Tuning a minibinder against an Sm domain

The starting design was a 94-residue minibinder that rested its second helix and part of its beta sheet against an Sm domain-containing protein from TACK group archaea. All structures here were predicted, and every verdict on binding was computed from them, not measured.

Target sequence: MSEDGIASQLLQESVGKIVLVKLKGRRSVKGKIKGFDKQMNIVITEATEVIEQQSNNNDNSEKGKGQEQETQVGDALIRGDNVITIAVL

Starting binder: SREFRRTLEELASLIKEGKSALTVYEKIDRVVDLIESPEELEEFIRRLERVAEELGPENENFQITREPPGDAVIFYRDEKGNPLILFYNLNFLN

From the binder's helix, Y25 touched target A87 and D29 formed a salt bridge with target K22. Binder V73, on strand 2, met target A7, while residues 85 to 88 of strand 3 lay against the target's helix and last strand. Each mutant was built on and compared with the best design so far, called the template.

The first replacement, I85P, altered a strand 3 isoleucine that touched target L10 and V88. Predicted binding was about the same. Proline only grazed the target's strand, and binder F87 lost target L11; the contacts do not explain why this was tolerated.

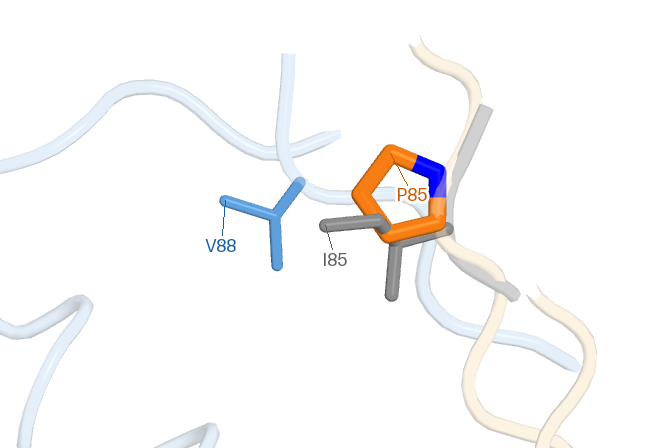
I85P beside target V88, with the old side chain gray, the new one orange and target residues blue. These views use one predicted model apiece and draw its polar contacts as dashes; the description keeps to bonds found in a majority of the models.

Next door, L86V shortened a leucine that rested on target A87. The modelled interface improved, and this became the template. Valine met target T85, while binder V32 gained target K22 and binder L84 gained target L89. A compact, strand-favoring residue may let its surroundings settle closer.

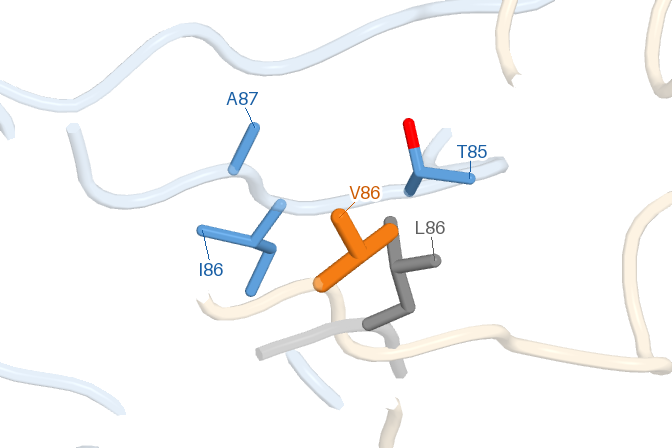
L86V with target T85, I86 and A87.

E67I, V73A and V86L came together. Binder E67, on strand 1, had hydrogen-bonded to the backbone of target I6 and A7, while the valines touched target A7 and T85, respectively. The mutant was a far poorer predicted binder and could not be placed reliably. Losing the glutamate's bonds may have contributed.

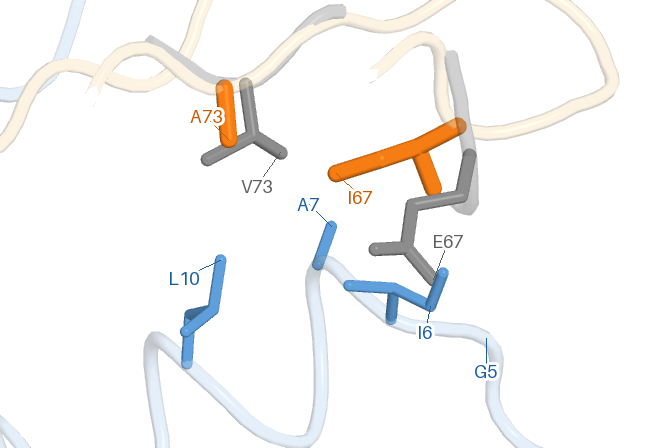
E67I and V73A near target G5, I6, A7 and L10.

I85L and N89V both fell on strand 3. The isoleucine touched target L10 and V88, and the asparagine hydrogen-bonded to the backbone of target G80 and V83. Expected affinity hardly moved. The asparagine's side-chain bonds vanished, but main-chain pairing with target V88 and I84 survived, which was perhaps enough.

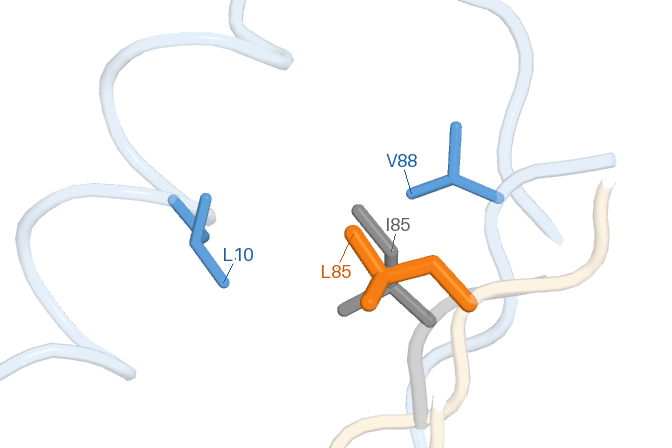
I85L beside target L10 and V88.

V86W put tryptophan where valine had met target T85. This was expected to hurt, and no dependable binding mode emerged. Since valine also beat leucine, the position probably has little room for bulk.

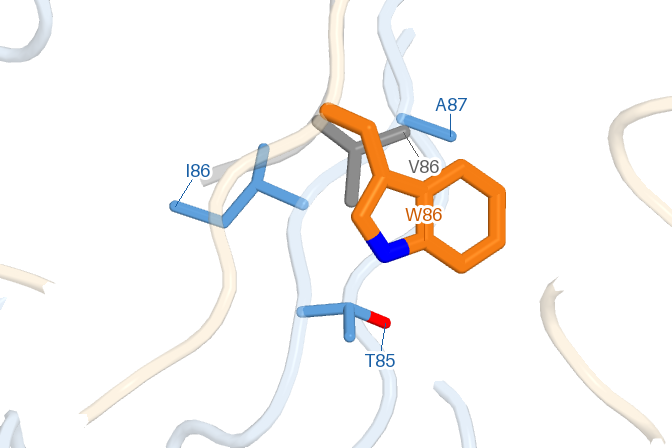
V86W with target T85, I86 and A87.

E67I was then tried alone, removing the glutamate bonded to target I6 and A7. The modelled interface deteriorated. Isoleucine touched target D4 and A7 without those hydrogen bonds. Backbone NH groups at the start of a helix lack partners, so the glutamate probably capped the target's helix, which a hydrocarbon cannot do.

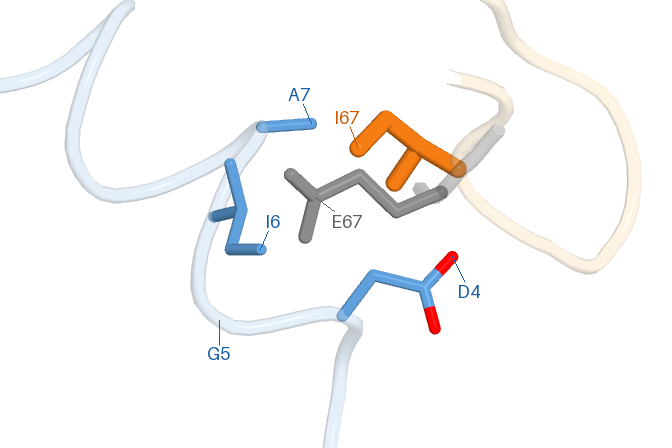
E67I among target D4, G5, I6 and A7.

D33W and P83V changed a helix aspartate salt-bridged to target K22 and a proline that skimmed the target's last residues. The pair was expected to reduce affinity. Tryptophan lay against target R26, valine brushed target V88, and binder L84 left target L89. The missing salt bridge is one plausible cause.

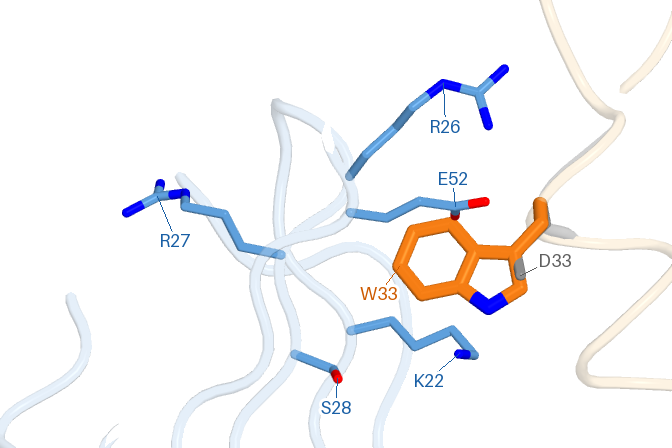
D33W near target K22, R26 and E52.

The next mutant combined Y25F, P69V and V86T. The tyrosine had touched target L20 and A87, the loop proline target A7 and S8, and the valine target T85. It was a poorer predicted binder. Phenylalanine and threonine preserved those contacts, but V69 had no steady partner and binder E67 eased off target I6, so the loop may have been responsible.

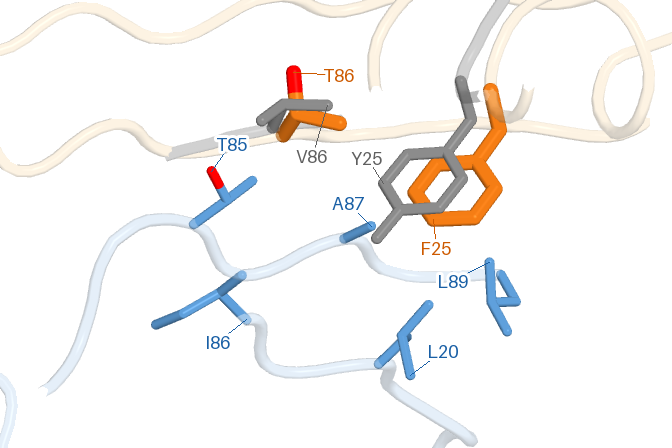
Y25F and V86T with target L20, T85 and A87.

Y25V removed the ring that lay against target L20 and A87. Predicted affinity was essentially unchanged. Valine scarcely reached target A87, suggesting that the ring's packing was dispensable.

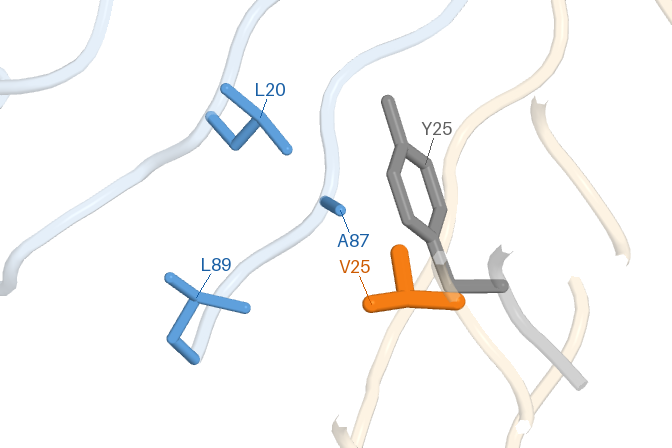
Y25V opposite target L20, A87 and L89.

P69S and F75Q replaced the proline beside target A7 and S8 and a strand 2 phenylalanine with no lasting target contact. The result was expected to be a much stronger binder and became the template. Binder S69 and D71 engaged target M1, while binder Q75 and V73 reached target L10. A freer loop or better coverage of the target's helix could explain the gain, but neither replacement was tested alone.

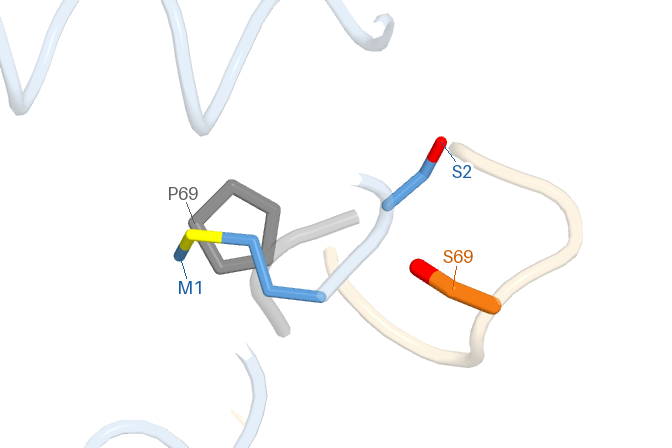
P69S beside target M1 and S2.

P83Q and L84E altered the start of strand 3, where proline skimmed target V88 and L89 and leucine leaned on target L89. The modelled interface deteriorated sharply. Glutamine found no steady partner, glutamate only brushed target V88, and binder S69 and D71 released target M1. A charge probably suits this greasy patch poorly.

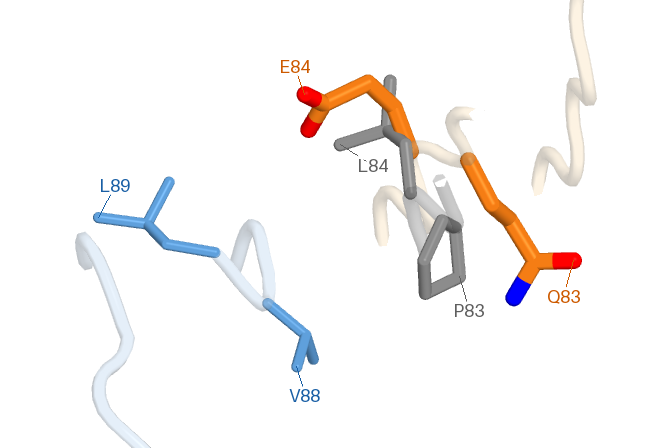
P83Q and L84E near target V88 and L89.

D33E, E67K and F87Q changed the aspartate paired with target K22, the capping glutamate, and a phenylalanine nestled among target A7, L10, L11 and I86. Together they were expected to hurt badly, and the binder's placement became uncertain. Lysine is ill suited to a helix start and glutamine to a hydrophobic pocket, so either may have contributed.

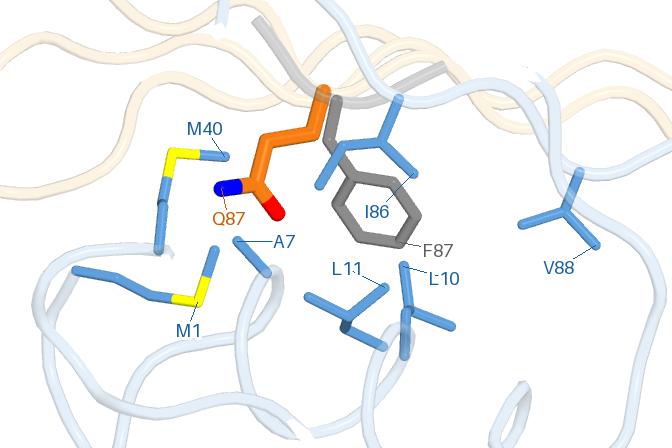
F87Q amid target A7, L10, L11 and I86.

V73K, F87I and F92I altered that same phenylalanine, the valine on target A7 and L10, and a loop residue contacting target K24 and I84. This mutant was expected to be a far weaker binder. Binder I92 stayed by both partners, but K73 made no stable contact, I87 reached less of the pocket, and E67 lost its hydrogen bonds. Thinner packing may have loosened the hold on the target's helix.

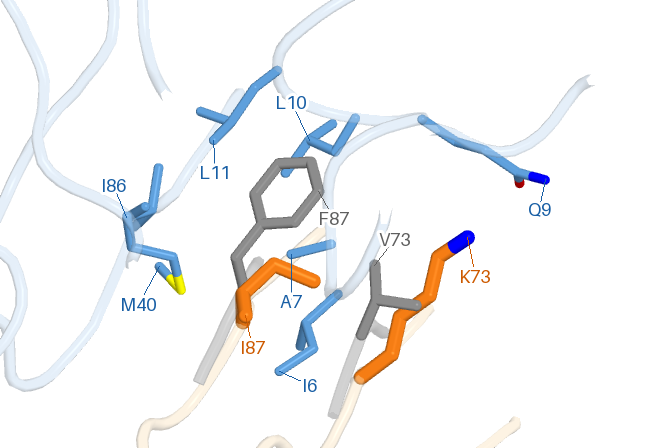
V73K and F87I with target A7, L10, L11 and I86.

D71W, Y88I and F92P followed. The strand 2 aspartate had bonded to target M1, the tyrosine had touched target T85, and the phenylalanine target K24 and I84. The trio was expected to enhance affinity and became the template. Tryptophan settled against target M40 and V83, while binder I88 and P92 made only glancing contacts. The new hydrophobic packing is a likely contributor, though it was not isolated.

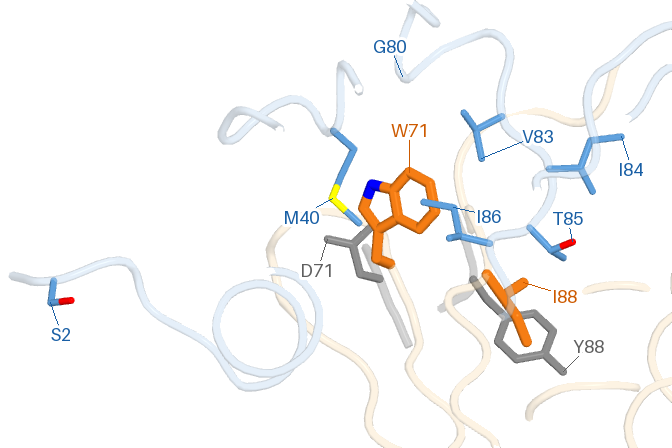
D71W and Y88I near target M40, V83, I84 and T85.

W71M, L84Y and I85F exchanged that tryptophan and the residues touching target L89 and L10. The mutant was a much poorer predicted binder. Methionine kept target M40 but lost V83, while both aromatics retained the old partners. Reduced burial or crowding along the strand might be responsible, but the contacts hardly explain so large a drop.

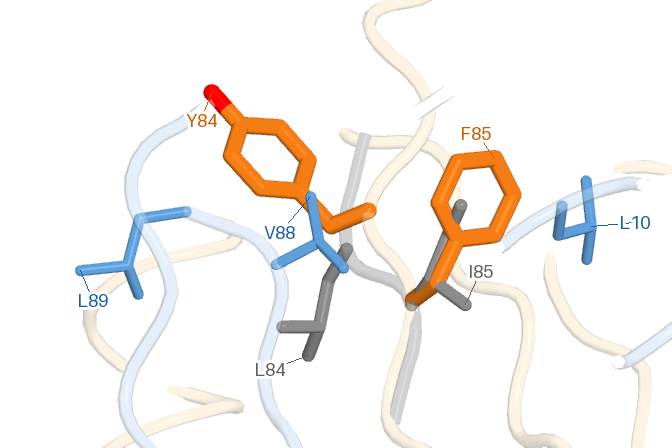
L84Y and I85F beside target L10, V88 and L89.

T65A, N89F and N94Q changed a strand 1 threonine on target I6, the asparagine bonded to target V83, and a terminal residue grazing target K24. The modelled interface deteriorated. Alanine lost contact, phenylalanine kept only main-chain pairing with target I84, and glutamine remained peripheral. Either of the first two could account for the decline.

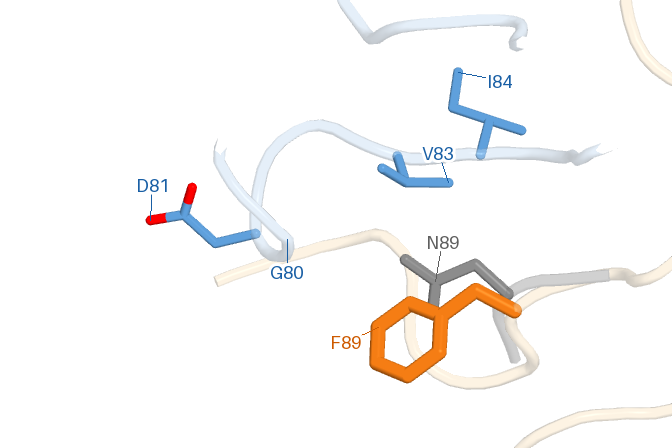
N89F with target G80, D81, V83 and I84.

E67Q and N94F revisited the glutamate capping target I6 and A7 and the tail near target K24. Predicted binding stayed about level. Phenylalanine found no regular partner, while glutamine retained a hydrogen bond to the backbone of target A7. Accepting such a bond may matter more here than carrying a charge.

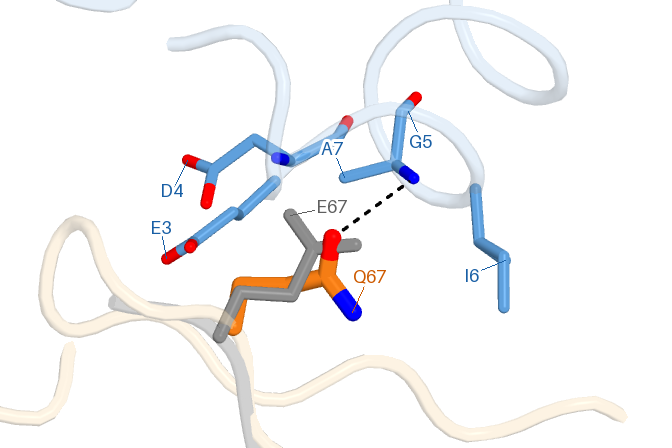
E67Q near target D4, G5, I6 and A7.

F87Y added a hydroxyl to the ring among target A7, L10, L11 and I86. It was expected to reduce affinity. Tyrosine kept those contacts and even hydrogen-bonded to the backbone of target L11, so burying a polar group may have cost more than the bond repaid.

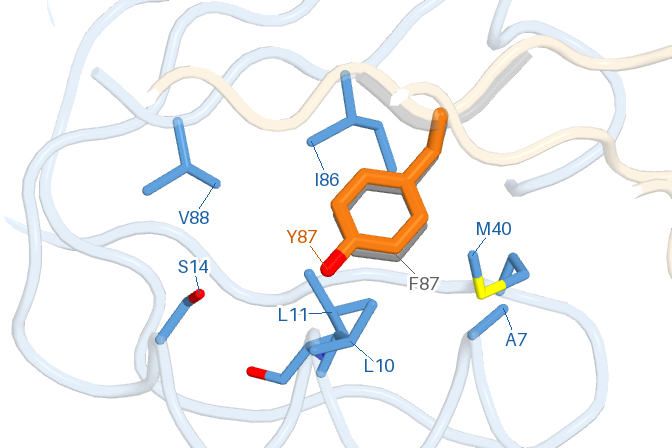
F87Y amid target A7, L10, L11 and I86.

The best design overall carried P69S, D71W, F75Q, L86V, Y88I and F92P. It was a far better predicted binder than the start, with a confidently modelled interface.

Final binder: SREFRRTLEELASLIKEGKSALTVYEKIDRVVDLIESPEELEEFIRRLERVAEELGPENENFQITREPSGWAVIQYRDEKGNPLIVFINLNPLN

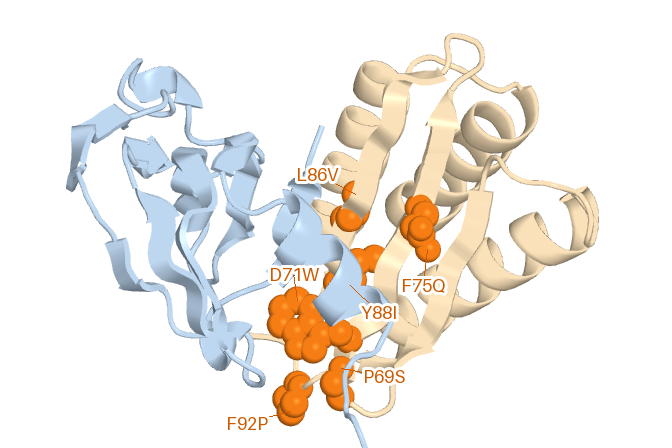
The final complex, with the target pale blue, the binder pale orange and side chains that differ from the start as orange spheres.

Against this target, the predictions favored a binder strand pairing its backbone with target I84, I86 and V88. On the binder, they preferred phenylalanine at 87 for the hydrophobic pocket, a compact valine at 86, and a hydrogen-bond acceptor at 67 to cap the target's helix. Combined replacements gave less direct support for tryptophan at 71, hydrophobic residues at 73 and 84, serine at 69 with glutamine at 75, and an acid at 33 facing target K22.

Binder positions 25 and 85 tolerated some change. The models argued against bulk at 86, polar groups at 87 and a hydrophobic side chain at 67, and, more tentatively, against charges at 73 and 84.